# Designing a minibinder against the Tse2 toxin domain

The target is a Tse2 ADP-ribosyltransferase toxin domain-containing protein from Pseudomonadota.

Target sequence: MAKTQTRLYRGVRKESFPDGVIVEEHAVPGVLYPSFTDSSHQTVVGGKAVTRTRPADVYPYLHGGREVIDPGRGTSLFDKTNAFGSKHWWYFSIPEGTVIPDSLRIRHTGYNETYKAEHYQIEAATLRMQLDAYKGALDNLARNAIVKRYEDAR

Starting minibinder: QEYEDEEEFFMEALFDMLAIAVEAGDEAAAEKFLDELLDSSADADTLLGAFEHYRRQHGSGSDEEVKQLLQERIEERERERRRRQ

Structure prediction before any mutation:
């Protein structure tokens, strides 16, 4: 039974969640989801349109008529809170000792010099994990973090 | 292993946009991007360190002007913060 080995933080943009939702205190569905599709937005600079495209974190693909994902990419975590400031970001805390669902793994990927924090990644534990199962497992991990917080408070 | 993630992409993109705004002489856009950078960083040291990392990777003719603008905006926010205290 795998458990987190240190306290970890998931930063999410506040704009991604409805007003009145307190992401830091609840296992809100989607708090641990990576992005699954590219996004772009356009800004006018010096009278000219400039387009930025943000690549997805994880790219689902079809296998046997079902959307699946592989290990190797996933949800970013840091061992330090507030890496991106507090104006536009919530930070969901995953305590040390949180149970990791068997279908997931958390891999240490290295030190990030920009944020001066150790980077970890939540990813599928096996090839061709169904996308809906992956989302469900991430939501279970978030719930396990809340359970661990409750246990630690006692 | 590559450490490119959504957060690093945000910072890199903002530095690119700021450099474009500076080169175009678009002061309103430059101010907007400076504020977004500052609002997306824990502190000034993190922001300046991120810029130096970006600069080593991307290098441009406007890097010194961008650095100066970052430092000036950091100082301005510090003055505003002190007035409120």
């Amino acid at each position: 039974m795998a458990k987190t080995q240190t306290r970890l933080y998931r930063g999410v943009r506040k704009e991604s969640f409805p007003d009145g939702v307190i992401v830091e205190e609840h296992a809100v569905p989607g708090v641990l989801y990576p992005s699954f599709t590219d996004s772009s937005h356009q800004t006018v600079v010096g009278g000219k349109a400039v387009t930025r495209t943000r690549p997805a974190d994880v790219y689902p693909y079809l296998h046997g008529g079902r959307e699946v994902i592989d290990p190797g990419r996933g949800t970013s975590l840091f061992d330090k809170t507030n890496a991106f400031g507090s104006k536009h970001w919530w930070y969901f805390s995953i305590p040390e000792g949180t149970v990791i669902p068997d279908s997931l793994r958390i891999r240490h990927t290295g030190y990030n010099e920009t944020y001066k924090a150790e980077h970890y990644q939540i990813e599928a534990a096996t090839l061709r994990m169904q996308l809906d199962a992956y989302k469900g497992a991430l939501d279970n991990l978030a719930r396990n973090a809340i359970v661990k917080r409750y246990e630690d408070a006692r | 292993q590559e450490y490119e993630d959504e957060e690093e992409f945000f910072m890199e993109a903002l530095f690119d946009m700021l450099a474009i705004a500076v080169e175009a002489g678009d002061e309103a856009a430059a101010e907007k991007f400076l504020d977004e950078l500052l609002d997306s960083s824990a502190d000034a040291d993190t922001l300046l360190g991120a810029f130096e990392h970006y600069r080593r990777q991307h290098g441009s003719g406007s890097d010194e002007e961008v650095k100066q603008l970052l430092q000036e905006r950091i100082e301005e926010r510090e003055r505003e913060r002190r007035r409120r205290q």

All structures and binding outcomes here are computed predictions, not measurements.

## The binder's helices and connecting loops

Round 1 makes two mutations in the starting design, E8Q and A29L. E8, in helix 1, hydrogen-bonds to target N112, while A29, in helix 2, grazes target V45. Carrying both, the binder is predicted to be impaired in binding. The model cannot place it reliably on the target, so there are no new contacts to interpret.

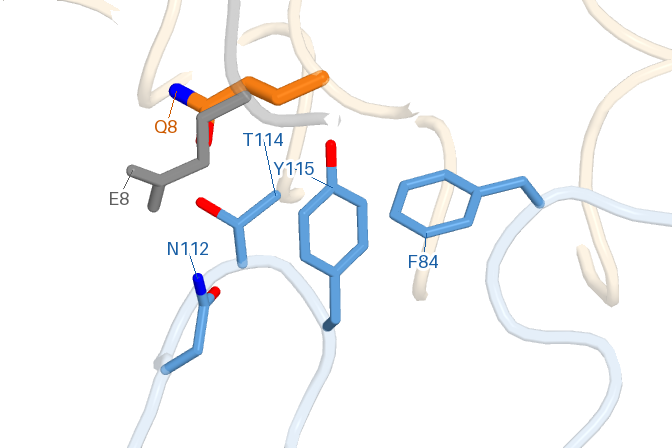
E8Q near target F84, N112, T114 and Y115, with the old side chain gray, the new one orange and target residues blue. Each close-up shows one of several predicted models, with close polar atoms joined by dashes; the description keeps to bonds found in a majority of the models.

Round 2 tries D26E and A42T, both in loops. D26 rests against target G46 and hydrogen-bonds to its backbone, and A42 brushes the target loop from N82 to G85. With these mutations, predicted binding comes out weaker than for the running best, still the starting design. The pose is again uncertain, leaving the cause open.

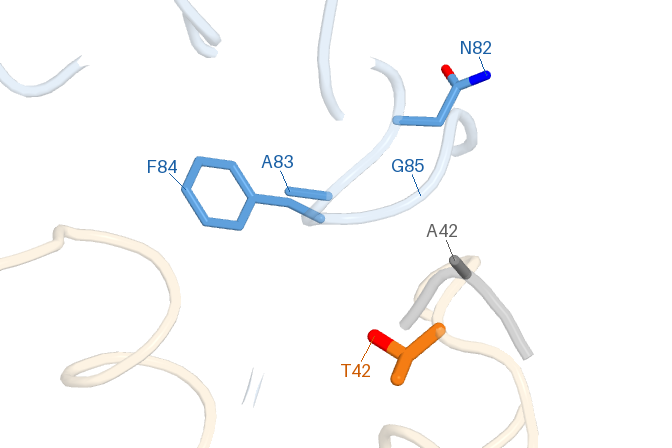
A42T beside target N82, A83, F84 and G85.

Round 3 pairs S40N with H58Y. S40, in helix 2, lightly touches target A83, F84, G85 and H88, whereas H58, in helix 3, has no lasting target contact. When introduced together, they greatly improve predicted binding, and this becomes the running best. The binder shifts, and N40 hydrogen-bonds to target R13 and W89, probably because its amide reaches farther than serine's hydroxyl. Y58 makes no consistent contact, though an indirect contribution is possible.

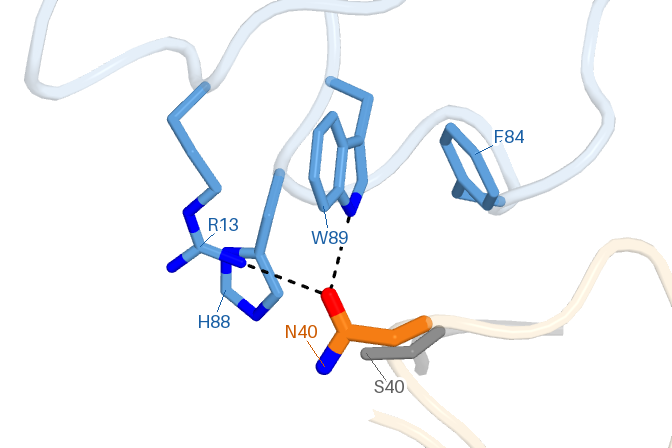
S40N among target R13, F84, H88 and W89.

Round 4 combines F33E, S41E and T46Y. F33, in helix 2, lies against target V45. Loop residue S41 skims target F84 and G85, and T46, in helix 3, skims target T114. Carrying all three, the binder is expected to be severely impaired, and no trustworthy pose emerges. Replacing a hydrophobic ring with a charge beside valine is a plausible cost, but any of the mutations could contribute.

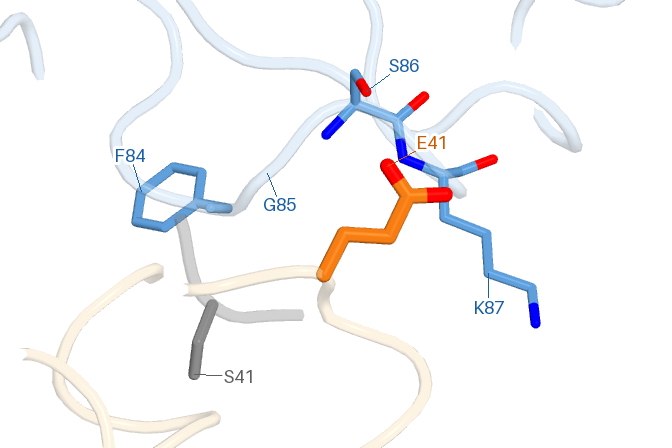
S41E, laid onto the earlier design's pose, near target F84, G85, S86 and K87.

## Helix 1 and the end of helix 2

Round 5 introduces E7H and F9Y in helix 1. E7 contacts target F84 and Y115, with a backbone hydrogen bond to the latter, and F9 contacts target P55. With this pair, predicted binding comes out stronger, and both are kept. In a shifted pose, H7 nestles among target F84, W89 and Y115 and hydrogen-bonds to Y115. Y9 lies along target T53 and R54 and hydrogen-bonds to target H41. Rings that can also form hydrogen bonds appear to suit these partly polar sites.

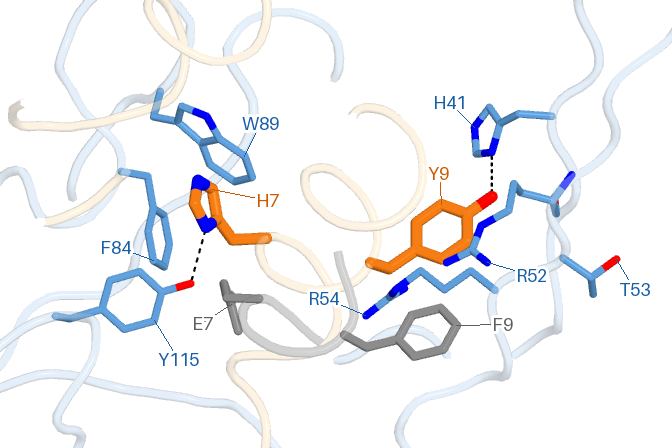
E7H and F9Y with target H41, R52, T53, R54, F84, W89 and Y115.

Round 6 tests M17Q, N40F and G49N. M17, in helix 1, sits against target T43 and V45, N40 hydrogen-bonds to target W89, and G49, in helix 3, grazes target T114. Together they sharply impair predicted binding. As the pose moves, Q17 loses its hold on the target, F40 leans on target H88 and W89 without the hydrogen bond, and N49 bonds to the backbone of target E113. Binder I20 and F33 also leave target V50 and V45, so lost hydrophobic packing may outweigh the gains.

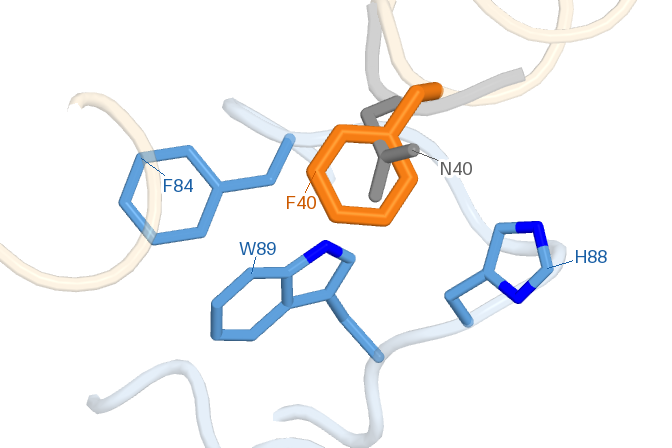
N40F beside target F84, H88 and W89.

Round 7 makes just D5G, in the loop before helix 1, where D5 only brushes target R54. Carrying D5G, the binder is predicted to be improved, and it becomes the running best. G5 merely skims target R54 and D57, but binder E4 now reaches target F84. Glycine may let the loop settle more comfortably, or it may help by removing a negative charge near target D57.

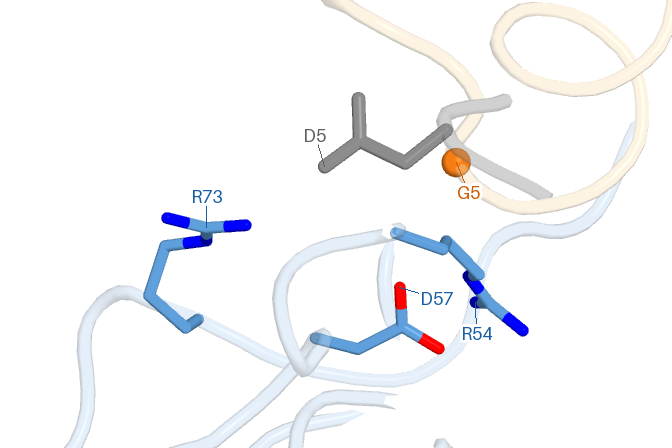
D5G near target R54, D57 and R73.

Round 8 combines A24N with N40S. A24, in helix 1, grazes target G46, and N40 holds its hydrogen bond to target W89. With these mutations, predicted binding comes out far weaker than for the running best. N24 finds no stable partner, and S40 only brushes target F84, G85 and H88. The binder shifts, pulling its M17 and F33 off target V45. This supports a role for asparagine at position 40, although A24N may share the blame.

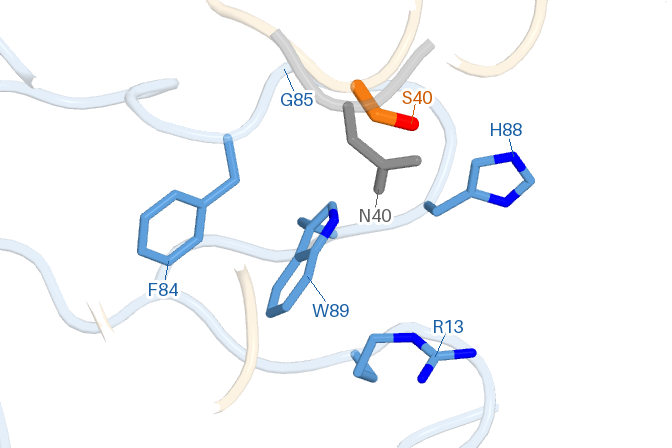
N40S with target R13, F84, G85, H88 and W89.

## The target's arginines, V45 patch and K87 loop

Round 9 brings E8N, D16Y and H53S. D16, in helix 1, forms a salt bridge with target R52. Binder E8 and H53, the latter in helix 3, lightly touch target Y115 and T114, respectively. When introduced together, the mutations impair predicted binding. N8 has no steady partner, S53 remains peripheral, and Y16 lies against R52 without a polar bond. Binder Y9 also slips off target R52 and T53, suggesting that a bulky ring at position 16 disturbs the arrangement around this arginine.

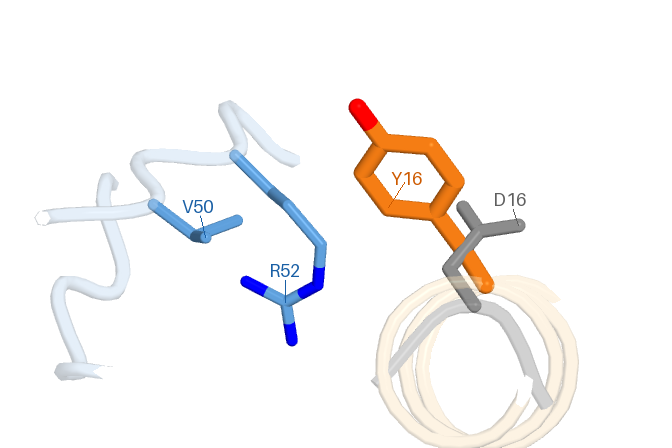
D16Y beside target V50 and R52.

Round 10 tries E4M and M17E. E4 contacts target F78, F84 and Y115 and makes a backbone hydrogen bond to target S76, while M17 covers target T43 and V45. Carrying both, the binder is predicted to bind less well. M4 abandons that aromatic cluster and only grazes target R54 and D57. E17 keeps T43 and hydrogen-bonds to target H41, but loses V45. Like glutamine earlier, it seems too polar for the valine, though E4M could matter as much.

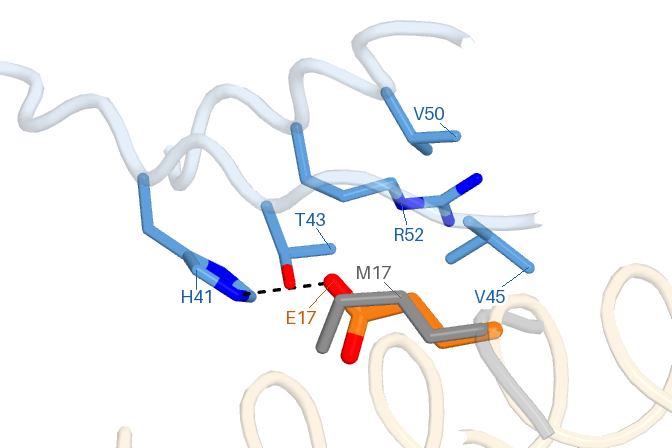
M17E among target H41, T43, V45, V50 and R52.

Round 11 pairs H7F with F10E in helix 1. H7 sits among target F84, W89 and Y115, hydrogen-bonded to Y115, and F10 rests on target R13. With this pair, computed binding comes out weaker. The pose shifts, and F7 keeps F84 and W89 but loses Y115, while E10 trades R13 for a salt bridge with target R52. Phenylalanine cannot supply histidine's hydrogen bond, and the new salt bridge apparently does not compensate for the losses.

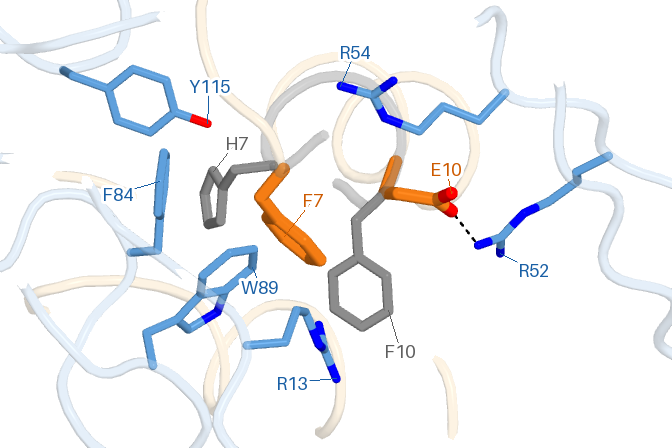
H7F and F10E with target R13, R52, R54, F84, W89 and Y115.

Round 12 combines F10W, A21E and N40F. F10 contacts target R13, A21 in helix 1 grazes target V45, and N40 bonds to target W89. In this binder, the trio greatly impairs predicted binding. W10 spans target R13 and H41, E21 meets V45 and bonds to the backbone of target G46, and F40 lies against target H88 and W89. Despite these additions, the hydrogen bond at position 40 is gone and binder F33 leaves V45. Both losses echo round 6, making them reasonable suspects.

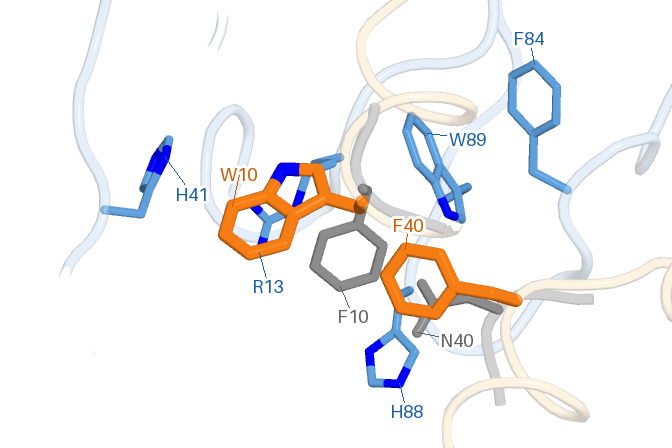
N40F and F10W with target R13, H41, F84, H88 and W89.

Round 13 tests E6S, D26S and A42P. E6, in helix 1, lies against target R13, R54 and W89. D26 bonds to the backbone of target G46, and A42 brushes target N82 to G85. Carrying these mutations, the binder is predicted to be much impaired. P42 settles against target A83 and F84, but S6 only skims target D57, S26 disengages, and binder Y9 loses target R52 to R54. The serines are probably too short to replace the acidic side chains.

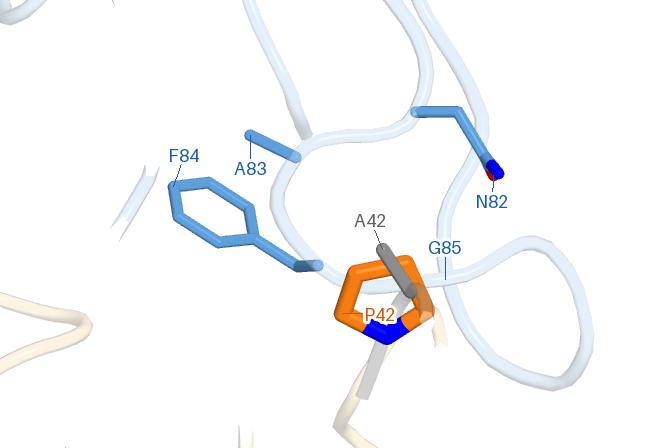
A42P beside target N82, A83, F84 and G85.

Round 14 makes only D39Q in helix 2, where D39 forms a salt bridge with target K87. With D39Q, predicted binding comes out far weaker than for the running best. Q39 still touches K87 and hydrogen-bonds to target H88, but being neutral, it cannot form the salt bridge. Binder M17 and F33 also lose target V45, suggesting that the charge pair helps seat the wider interface.

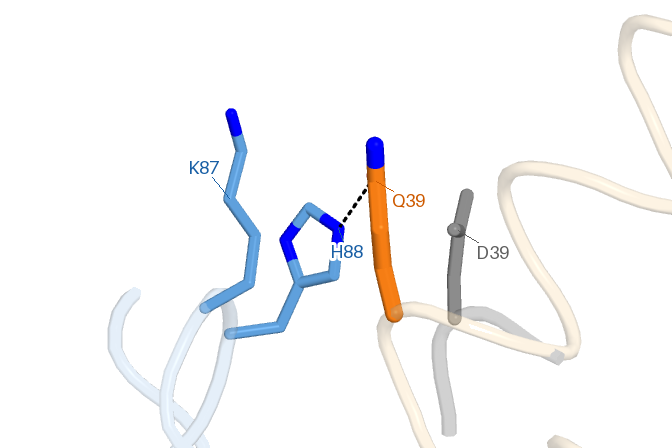
D39Q with target K87 and H88.

## The binder's N-terminus and the face of helix 1

Round 15 introduces E2P, D16Q and A42P. E2, in the N-terminal loop, contacts target T109 and H119, D16 pairs with target R52, and A42 skims target N82 to G85. Together they improve predicted binding, and all three are carried forward. P2 fits against target T109 to N112 and H119, with a backbone hydrogen bond to N112, and binder Q1 bonds to the backbone of target T114. Q16 hydrogen-bonds to R52, so a charge seems dispensable here. P42 sits snugly along N82 to G85. The prolines may stiffen their loops in useful shapes, though A42P did not rescue round 13.

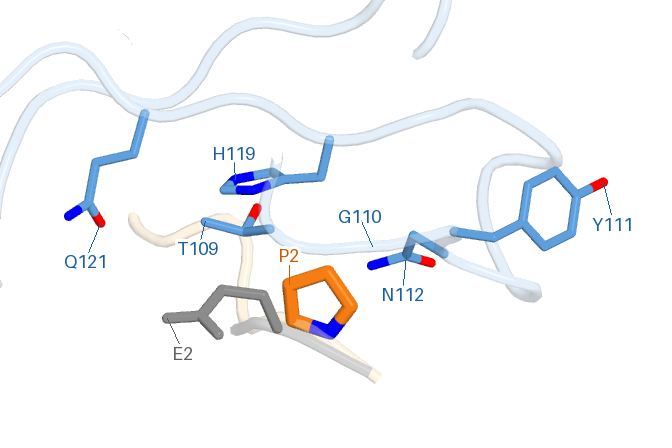
E2P with target T109, G110, Y111, N112, H119 and Q121.

Round 16 tries P2F and E12K. P2 lies along target T109 to N112 and H119, while E12, in helix 1, grazes target R52. Carrying both, the binder is expected to be impaired in binding. F2 retains only H119, K12 has no lasting contact, and binder Q1 loses target N112, E113 and T114. Proline's backbone constraint may be what positions the tail, although lysine near R52 could also be unfavorable.

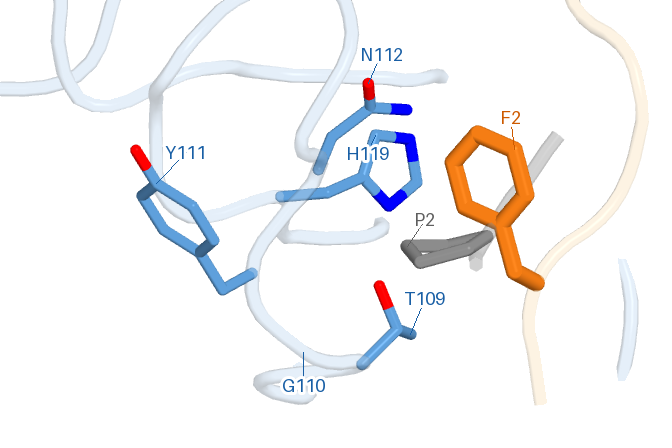
P2F beside target T109, G110, Y111, N112 and H119.

Round 17 pairs P2S with T46D. P2 holds the same target strand and H119, and T46 lightly touches target A83 and T114. With these mutations, predicted binding comes out much weaker. D46 gains a salt bridge with target K116, but S2 makes no consistent contact and binder Q1 again loses its partners. Since both a large and a small replacement release the tail, proline's shape probably matters more than its size.

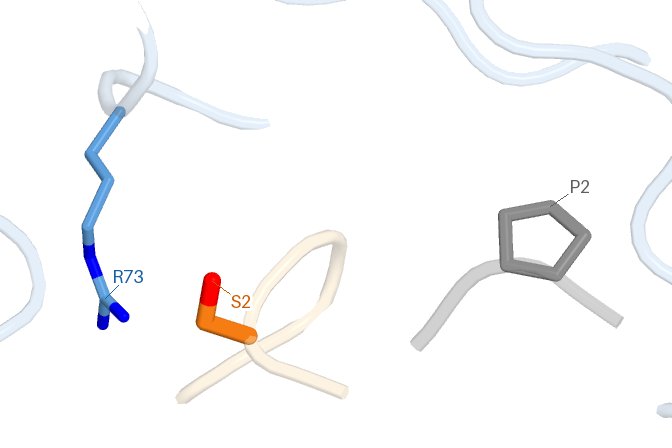
P2S, with the old binder laid onto the new pose, near target R73.

Round 18 combines Q1R, E6Q and F10L. Q1 touches target N112 and hydrogen-bonds to target E113 and T114. E6 contacts target R13 and W89 and forms a salt bridge with target R54, while F10 rests on R13. When introduced together, the mutations have essentially no effect on predicted binding, and the running best stays. R1 bonds to N112 and T114 and forms a salt bridge with E113. Q6 keeps W89 and bonds to the backbone of target G11, while L10 only brushes R13 and W89. Gains may offset the lost arginine contacts, or each change may matter little.

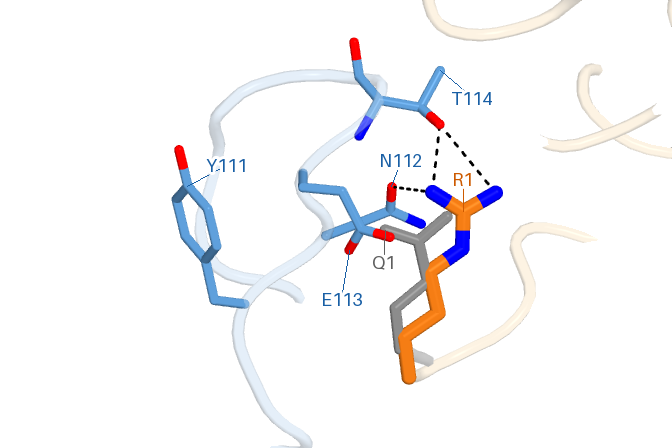
Q1R with target Y111, N112, E113 and T114.

Round 19 makes only Y9M, where Y9 lies across target R52, T53 and R54. Carrying Y9M, the binder is predicted to be greatly impaired. M9 contacts target P55 instead, while binder E6 loses target R13 and binder M17 loses target V45. Tyrosine's broad ring probably braces helix 1 against this strand in a way that flexible methionine cannot.

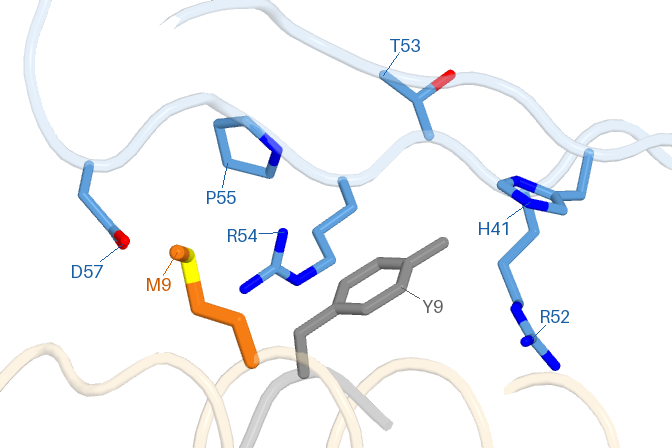
Y9M among target H41, R52, T53, R54, P55 and D57.

## What this target wants from a binder

The best design overall comes from round 15 and carries E2P, D5G, E7H, F9Y, D16Q, S40N, A42P and H58Y. It has a confidently modelled interface and is predicted to bind far better than the starting design.

Final sequence: QPYEGEHEYFMEALFQMLAIAVEAGDEAAAEKFLDELLDNSPDADTLLGAFEHYRRQYGSGSDEEVKQLLQERIEERERERRRRQ

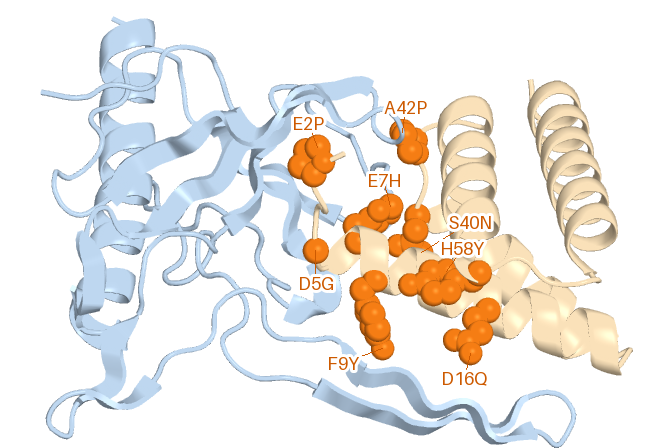
The whole final complex, with the target pale blue, the binder pale orange and side chains that differ from the start as orange spheres.

The clearest preferences come from single mutations. The predictions favor binder glycine over aspartate at position 5, tyrosine at 9 along target R52 to R54, and aspartate at 39 opposite target K87.

Combined mutations give less certain guidance. At the binder's N-terminus, the predictions favor proline at 2 against target T109 to N112, with glutamate at 4 and histidine at 7 around target F84 and Y115. Position 6 appears to want a long polar side chain near target W89, and position 16 a hydrogen-bond partner for target R52. Hydrophobic binder residues M17, I20 and F33 cover the patch around target V45. Asparagine at 40 supplies a hydrogen bond to target W89, and proline at 42 fits the target loop from N82 to G85.

The predictions argue against neutralizing binder D39, putting methionine at 9, replacing P2 or N40, and making positions 17 or 33 polar. A new salt bridge or bulkier side chain is no guarantee of better predicted binding, especially when established contacts slip elsewhere.